# Designing an antibody against the KBTBD2 BTB domain

Our target is the BTB domain of Kelch repeat and BTB domain-containing protein 2, from Pongo abelii.

Here is its sequence: TDIVLIVEGTEFPCHKMVLATCSSYFRAMFMSGLSESKQTHVHLRNVDAATLQIIITYAYTGNLAMND

And here is our starting antibody Fv, numbered sequentially along each chain: VH: QVQLVQSGAEVKKPGSSVKVSCKASGGTISNYLISWVRQAPGQGLEWMGWILRIFRVPNYAQKFQGRVIITADESSNTAYMELNSLKSEDTAVYYCAKIRPILVPSPPGPFAYFLDIWGQGTMVTVSS VL: DIVLTQTPLSLPVSLGDQASISCRSSQSLVYSDGNSFLHWYLQKPGQSPKLLIYKVSNLASGVPDRFSGSGSGTDFTLKISRVEAEDLGVYFCSQTSSRPPATFGAGTKLELK

Predicted complex (target, then binder):
């Protein structure tokens, strides 16, 4: 993993590329061309932990199906 | 309490498109995972897709990929489902529903959720 | 996709009867923590579906205890100990463990004889 998303104190270790593939929001965050590629911990607001879990599951299961 | 109110019934010709709206009250639509499900007359339920507007994550069932567009508009607090190239077999009641997630200890895992709040449904009839 | 097969498709009853509805999955629904994400919805005539039971056996808020759910693996059952008039309608099982995120059984219509 290369990023930790944090919501309501819950940590979600992830891969930036997996998130960016399924979400233009994360794509903009990680692929903006800024030198902040060292970003390792990101606190998210306006989403609860259980909802984020669904999105992460979607991102990882979708990429596995494509890379099979 | 969150409520979802859908647009009214529509009659469409084959080959045309329909756009069904789903307006939220008691909450902000862009923060919710909104699922779209349809039910053909006398038949079961079929998932079409979902949207989480805040992260710009639309997801579509493979059967509808290329024909369905699911969006949400923050200013009107409304989600939309547009189905193109309509056929007679698209005649159904279309529902929007809010996903209630269930937190599990070891993500990613199964999709742990159920549909806890449903709109009233929108009948779309496709006939020539 | 995971196919859910419900039996029977129609269940005629008298009020006060016990009722039992089966949902069989084409694949095991057991997650590594032992949970199965199989849910039951009731659609009363002219209404949208409403959650009845989640995760096999957990009653949704406001659901009376004459309803129960059980099962594991591929075989799941919803039971009503004493059918009342407000219980009439179509019961759907649903699972969320695969893509698309949810699939549904074809439904069981609980109706008066």
């Amino acid at each position: 993993t290369d990023i930790v998303l944090i919501v309501e104190g819950t940590e979600f270790p992830c891969h930036k590329m997996v998130l960016a593939t399924c979400s233009s929001y994360f794509r903009a965050m990680f692929m903006s061309g800024l030198s902040e590629s060292k970003q390792t911990h990101v606190h998210l607001r306006n989403v609860d932990a259980a909802t984020l879990q669904i999105i992460i599951t979607y991102a990882y299961t979708g990429n596995l199906a494509m890379n099979d | 309490q969150v409520q979802l109110v859908q647009s009214g019934a529509e009659v469409k010709k084959p080959g045309s498109s329909v756009k069904v709206s789903c307006k939220a009250s008691g909450g902000t639509i862009s923060n919710y995972l909104i699922s779209w499900v349809r039910q053909a007359p006398g038949q079961g339920l079929e998932w079409m897709g979902w949207i989480l507007r805040i992260f710009r994550v639309p997801n579509y069932a493979q059967k509808f990929q290329g024909r369905v567009i699911i969006t949400a508009d923050e200013s009107s607090n409304t989600a939309y489902m547009e189905l193109n190239s309509l056929k007679s077999e698209d005649t159904a009641v279309y529902y929007c529903a809010k996903i209630r997630p269930i937190l599990v200890p070891s993500p990613p895992g199964p999709f742990a959720y159920f549909l806890d709040i449903w709109g009233q449904g929108t009948m779309v009839t496709v006939s020539s | 996709d995971i196919v859910l097969t419900q039996t029977p498709l129609s269940l005629p009853v008298s009020l006060g009867d016990q009722a039992s509805i089966s949902c069989r999955s084409s694949q095991s629904l057991v997650y590594s923590d032992g949970n199965s994400f199989l849910h039951w919805y009731l659609q009363k005539p002219g209404q949208s579906p409403k959650l009845l039971i989640y995760k096999v056996s957990n009653l949704a808020s406001g659901v009376p205890d004459r309803f129960s759910g059980s099962g594991s693996g591929t075989d799941f059952t919803l039971k009503i100990s004493r059918v009342e008039a407000e219980d009439l309608g179509v019961y759907f099982c649903s699972q969320t463990s695969s893509r698309p995120p949810a699939t549904f059984g074809a439904g069981t219509k609980l109706e008066l004889k």

Every structure and outcome that follows comes from a computed model of the interface, not from a measurement.

## 1. Heavy-chain F111Q

Let's begin in CDR-H3, where heavy-chain Phe111 rests against the target's Thr57 and Tyr58. We swap it for glutamine, and predicted affinity improves.

Gln111 keeps the target's Thr57 and trades Tyr58 for Ile54. Elsewhere, heavy-chain Asn31, Trp50 and Leu52 gain contacts with the target's Asn46, Ile55 and Thr51, respectively. Perhaps a slender, flexible side chain lets the neighbouring loops settle closer. We carry F111Q forward.

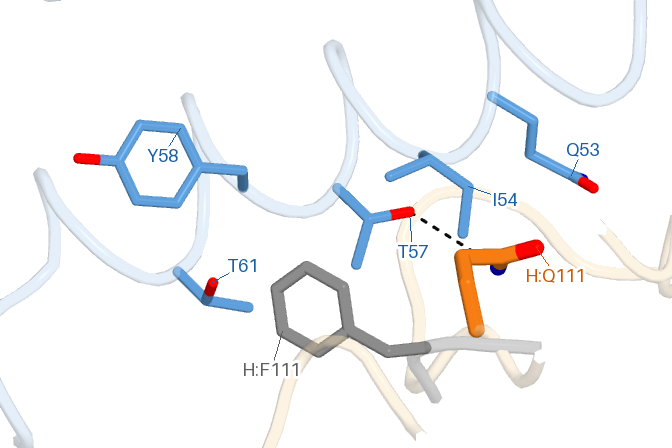
Heavy-chain F111Q beside target Ile54, Thr57 and Tyr58, with the old side chain gray, the new one orange and the target's residues blue. These views use one predicted model apiece and draw its polar contacts as dashes; the text counts only contacts that most of the models share.

## 2. Heavy-chain Q111V

That new glutamine touches the target's Ile54 and Thr57. Swap in valine, and we end up with a far weaker predicted binder.

Valine touches the same residues, so the contacts don't explain the drop. Its short, branched shape may fit this loop poorly. We keep glutamine.

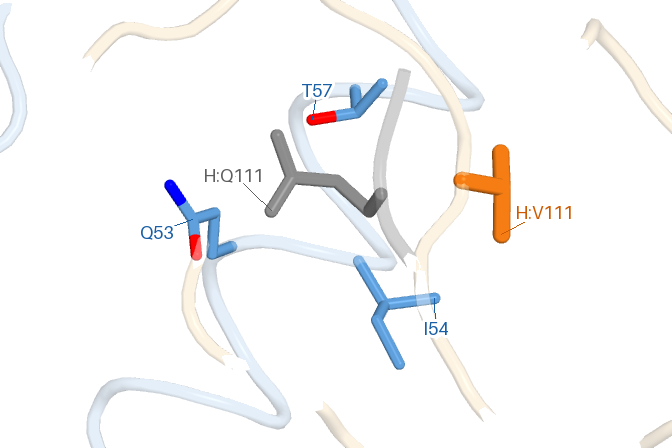
Heavy-chain Q111V beside target Gln53, Ile54 and Thr57.

## 3. Heavy-chain N31V and L33P

Now to CDR-H1, where Asn31 meets the target's Asn46, and Leu33 meets its Thr51 and Ile54. Judged against the best design so far, N31V with L33P diminishes predicted binding.

The antibody sits differently, with Val31 against the target's Val47 and Ile55, and Pro33 making no lasting contact. Losing the leucine's packing could be the cost, but we can't separate the swaps, and we keep neither.

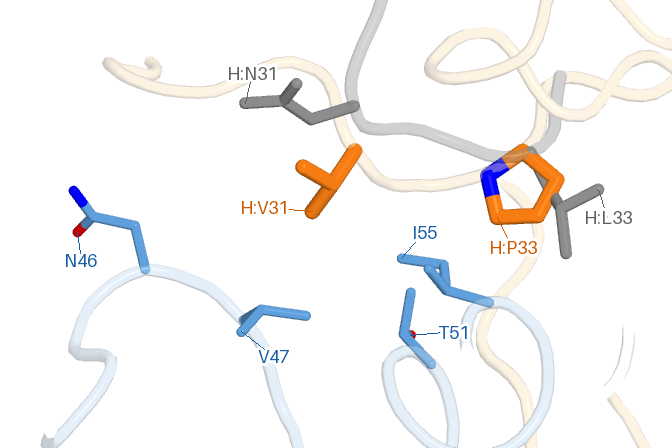
Heavy-chain N31V and L33P near target Asn46, Val47, Thr51 and Ile55, with the old binder laid onto the new pose.

## 4. Heavy-chain P101T

Pro101 in CDR-H3 lies against the target's helical Ala50, Thr51 and Ile54. In the model, threonine here renders the antibody much less sticky toward the target.

No reliable binding arrangement emerges, so we have no new contacts to read. Proline's ring probably both shapes the loop and offers the helix a compact nonpolar surface.

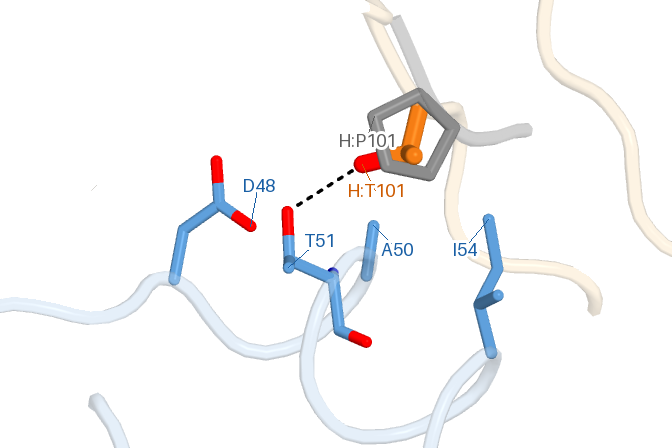
Heavy-chain P101T with target Ala50, Thr51 and Ile54.

## 5. Heavy-chain N59I

In CDR-H2, Asn59 leans on the target's Tyr58. What happens with isoleucine? The expected effect on affinity is detrimental.

Ile59 still touches that tyrosine, light-chain Pro100 joins it, and heavy-chain Phe55 reaches the target's Leu52. But the tyrosine loses its packing with heavy-chain Val57 and its backbone hydrogen bond with heavy-chain Pro58. Those losses seem to outweigh the gains, and asparagine stays.

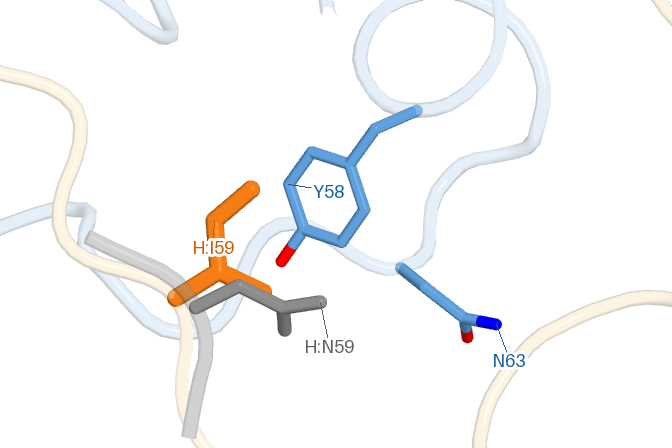
Heavy-chain N59I beside target Tyr58 and Asn63.

## 6. Heavy-chain F55I

In the same loop, Phe55 nestles against the target's Tyr25, Phe26 and Val47, and makes a backbone hydrogen bond to its Ser23. The F55I variant, set against the best design so far, is predicted to be a far weaker binder.

The model can't place this antibody with confidence. Isoleucine is hydrophobic too, which suggests that this aromatic patch needs the reach or flat face of a ring.

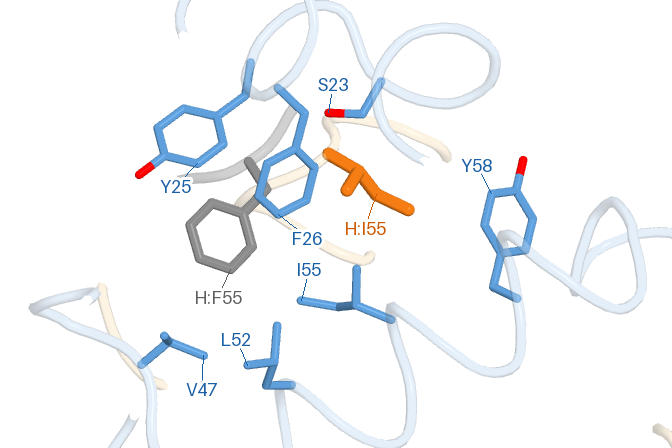
Heavy-chain F55I with target Ser23, Tyr25, Phe26 and Val47.

## 7. Heavy-chain P101T and L103Y

Back in CDR-H3, Pro101 touches the target's Ala50, Thr51 and Ile54, while Leu103 covers its Ala49, Ala50 and Gln53. We try P101T together with L103Y, and computed affinity worsens sharply.

Again, there is no trustworthy pose. P101T did that by itself, so we learn little about the tyrosine, except that it doesn't rescue the design.

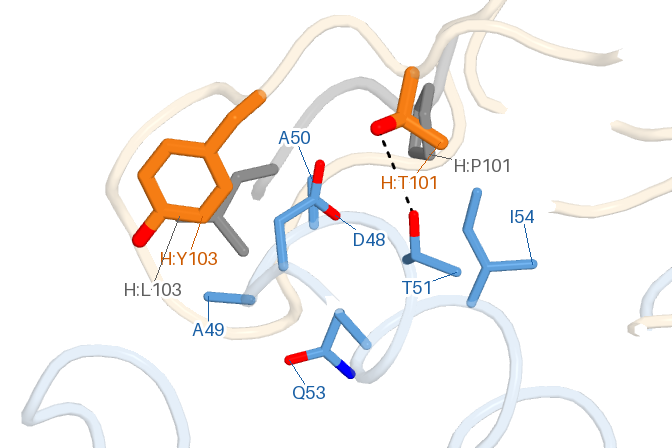
Heavy-chain P101T and L103Y with target Ala49, Ala50, Thr51, Gln53 and Ile54.

## 8. Heavy-chain L33H

Leu33 in CDR-H1 sits against the target's Thr51 and Ile54. Put histidine there, and the antibody comes out a much weaker binder in the prediction.

Its placement on the target becomes uncertain. A polar ring is probably a poor substitute for leucine against this largely nonpolar stretch of helix. Leucine stays.

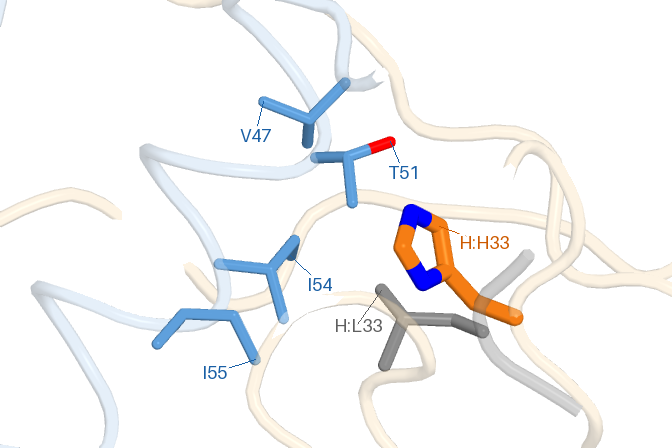
Heavy-chain L33H near target Thr51, Ile54 and Ile55, with the variant laid onto the earlier design's pose.

## 9. Heavy-chain R56D

Arg56 in CDR-H2 only grazes the target, from Cys22 through Tyr25. Aspartate shortens the side chain and reverses its charge. Compared with the best design so far, R56D confers improved predicted binding.

Asp56 makes a hydrogen bond to the target's Ser24, although heavy-chain Gln111 loses touch with the target's Thr57. A short hydrogen-bond acceptor plausibly suits that serine better than a long, mobile arginine. We carry R56D forward with F111Q.

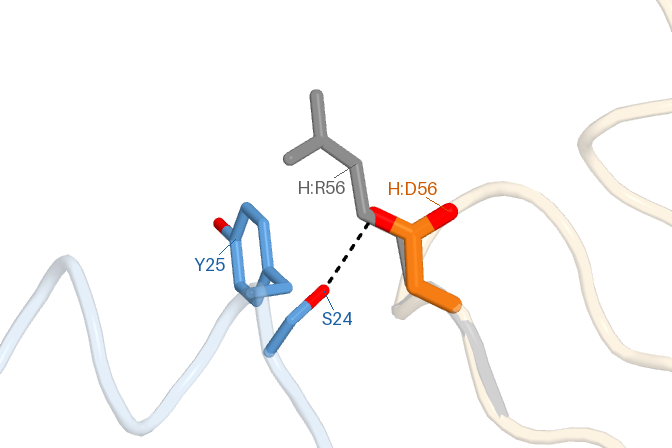
Heavy-chain R56D beside target Ser24 and Tyr25.

## 10. Heavy-chain P101N

Pro101 in CDR-H3 now contacts the target's Ala50 and Thr51. Changing it to asparagine leaves the modelled antibody far less sticky.

Yet Asn101 keeps those contacts, adds the target's Ile54 and forms a hydrogen bond to its Thr51. So contacts alone would mislead us. As with threonine, the likely loss is proline's restraint on the loop.

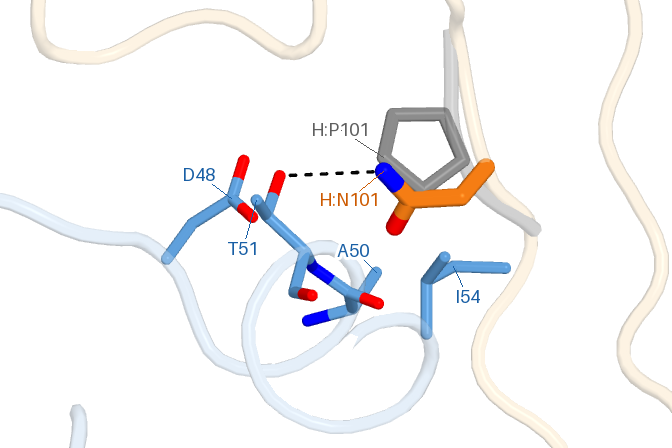
Heavy-chain P101N beside target Ala50, Thr51 and Ile54.

## 11. Light-chain S98Q

Let's cross to CDR-L3, where Ser98 has no consistent contact with the target. We swap in glutamine, and essentially no effect on affinity is expected.

Gln98 finds no steady partner either, presumably because it lies too far from the target. We keep serine.

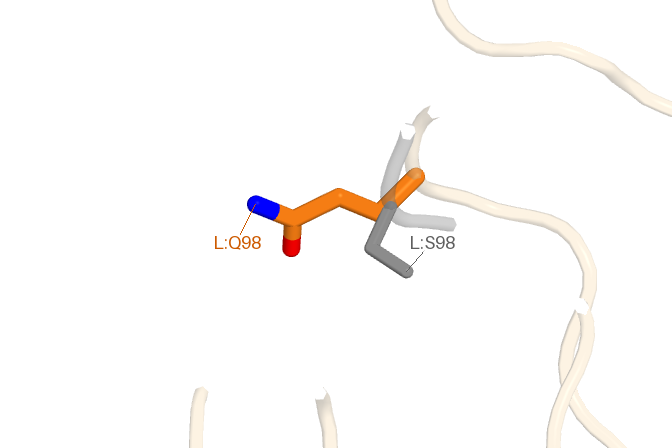
Light-chain S98Q, with no target residue close enough to draw.

## 12. Heavy-chain I54W

The antibody has its own Ile54, in CDR-H2, touching the target's Asn46. Next to the best design so far, the tryptophan variant is a much weaker predicted binder.

The pose shifts. Trp54 makes a backbone hydrogen bond to the target's Ser23 and lies against its Tyr25, Phe26, Val47 and Ile55. That was heavy-chain Phe55's territory, and Phe55 now reaches the target's Cys22 and Tyr58. Meanwhile, heavy-chain Leu33 and Leu52 lose the target's Thr51, and Trp50 loses its Ile55. The bulky ring seems to find room at the expense of packing along the helix.

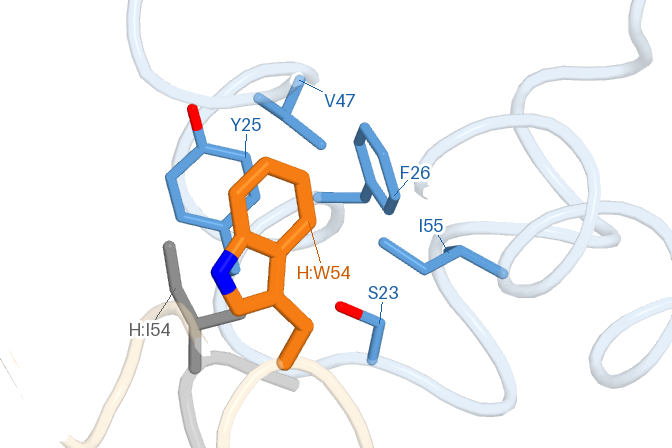
Heavy-chain I54W near target Ser23, Tyr25, Phe26, Val47 and Ile55, with the old binder laid onto the new pose.

## 13. Heavy-chain V104H

Val104 in CDR-H3 makes a backbone hydrogen bond to the target's Gln53. We try histidine, and the computed effect on affinity is unfavourable.

The bond survives, and heavy-chain Pro101 even regains the target's Ile54. These contacts don't account for the decline. Valine stays.

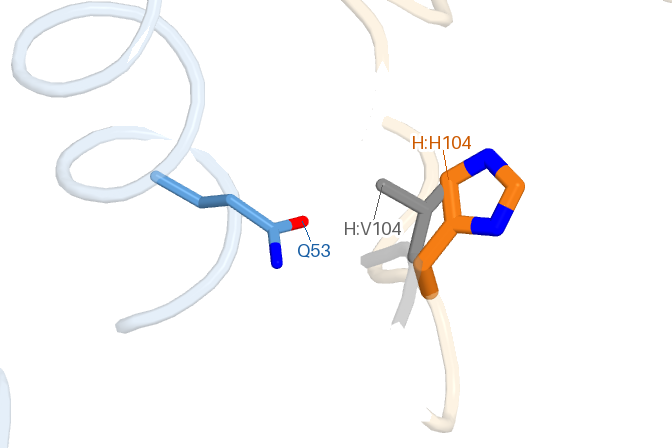
Heavy-chain V104H beside target Gln53.

## 14. Heavy-chain Y113I and light-chain R99E

Heavy-chain Tyr113 in CDR-H3 just brushes the target's Ile54, and light-chain Arg99 in CDR-L3 skims its Thr61 and Ala65. We make them isoleucine and glutamate, respectively. Predicted affinity falls steeply.

Heavy-chain Ile113 and Pro101 now pack against the target's Ile54, while light-chain Glu99 scarcely reaches its Gly62 and Ala65. Nothing there explains the fall. The lost ring or the reversed charge might matter, but we can't tell which.

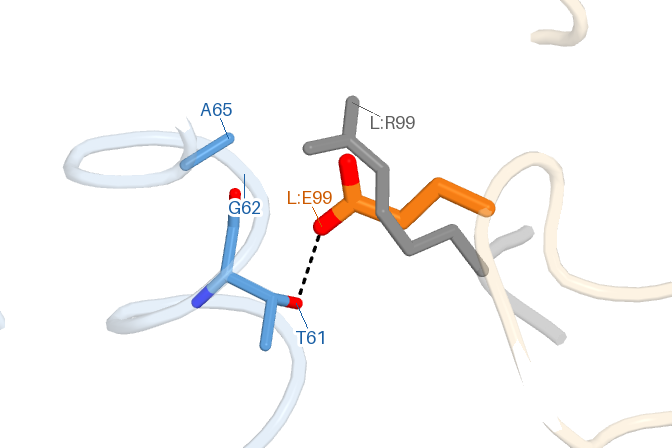
Light-chain R99E near target Thr61, Gly62 and Ala65.

## 15. Heavy-chain P58T and light-chain A102M

Heavy-chain Pro58 in CDR-H2 has a backbone hydrogen bond to the target's Tyr58, while light-chain Ala102 in CDR-L3 makes no stable target contact. Swap in threonine and methionine, respectively, and we get a stronger predicted binder.

Thr58 keeps the bond, Met102 still has no steady target partner, and heavy-chain Pro101 picks up the target's Ile54. That contact also appeared in poorer designs, so it isn't a sufficient explanation. Either swap might help the loops settle, and we carry both forward.

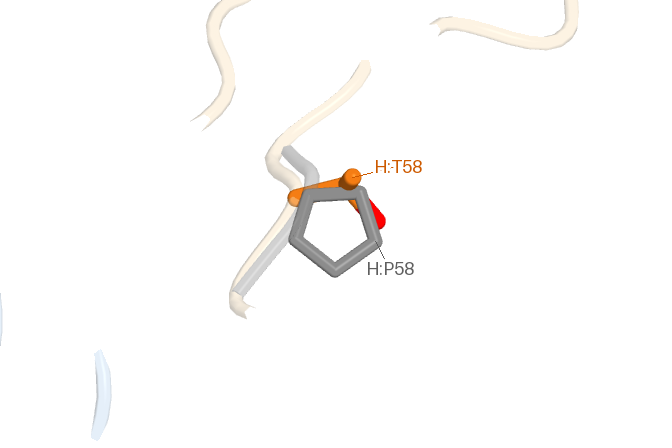
Heavy-chain P58T, with no target residue close enough to draw.

## 16. Heavy-chain P107L

Pro107 in CDR-H3 rests on the target's Gln53. Judged against the best design so far, leucine here brings no real change in predicted binding.

Leu107 keeps that contact and reaches the target's Phe12, while heavy-chain Pro101 loses the target's Ile54. The gain and loss may cancel. We keep proline.

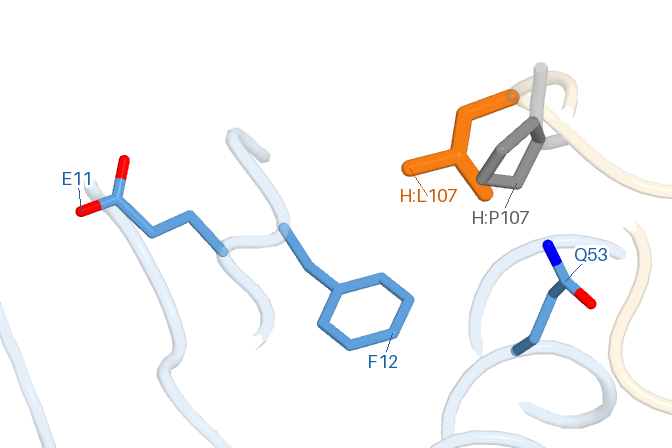
Heavy-chain P107L beside target Glu11, Phe12 and Gln53.

## What this target wants

Design 15 is our best overall, with heavy-chain R56D, P58T and F111Q, plus light-chain A102M. It is predicted to bind far better than the start, and its interface is modelled with confidence.

Here is its sequence: VH: QVQLVQSGAEVKKPGSSVKVSCKASGGTISNYLISWVRQAPGQGLEWMGWILRIFDVTNYAQKFQGRVIITADESSNTAYMELNSLKSEDTAVYYCAKIRPILVPSPPGPQAYFLDIWGQGTMVTVSS VL: DIVLTQTPLSLPVSLGDQASISCRSSQSLVYSDGNSFLHWYLQKPGQSPKLLIYKVSNLASGVPDRFSGSGSGTDFTLKISRVEAEDLGVYFCSQTSSRPPMTFGAGTKLELK

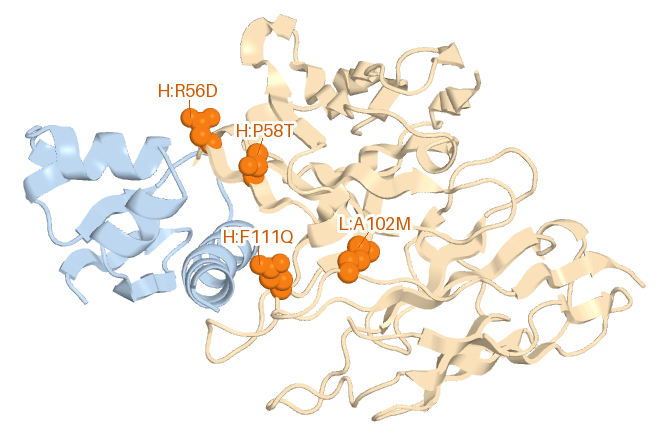
The whole final complex, with the target pale blue, the binder pale orange and the side chains that differ from the start as orange spheres.

So what do the predictions favour? They favour a largely hydrophobic heavy-chain surface against the target's helix from Ala49 to Tyr58. Leu33, Trp50, Leu52, Val57, Pro101 and Leu103 supply much of it, with Pro107 and Pro108 alongside. Next to that helix, they favour an aromatic ring at heavy-chain 55, facing the target's Tyr25, Phe26 and Val47.

They also favour well-placed polar groups on the heavy chain: aspartate at 56 for the target's Ser24, and a backbone hydrogen bond at 58 with asparagine at 59 for its Tyr58. At heavy-chain 111, glutamine beats phenylalanine and valine, perhaps indirectly, since it is not among the final contacts. Heavy-chain Thr58 and light-chain Met102 are supported only as a pair.

And what should we avoid? On the heavy chain, the predictions argue against trading Pro101 for a small polar residue, putting histidine at 33 or 104, removing the ring at 55, or crowding 54 with tryptophan. Against this target, an added contact is no promise of better predicted binding, especially when it disturbs the packing already there.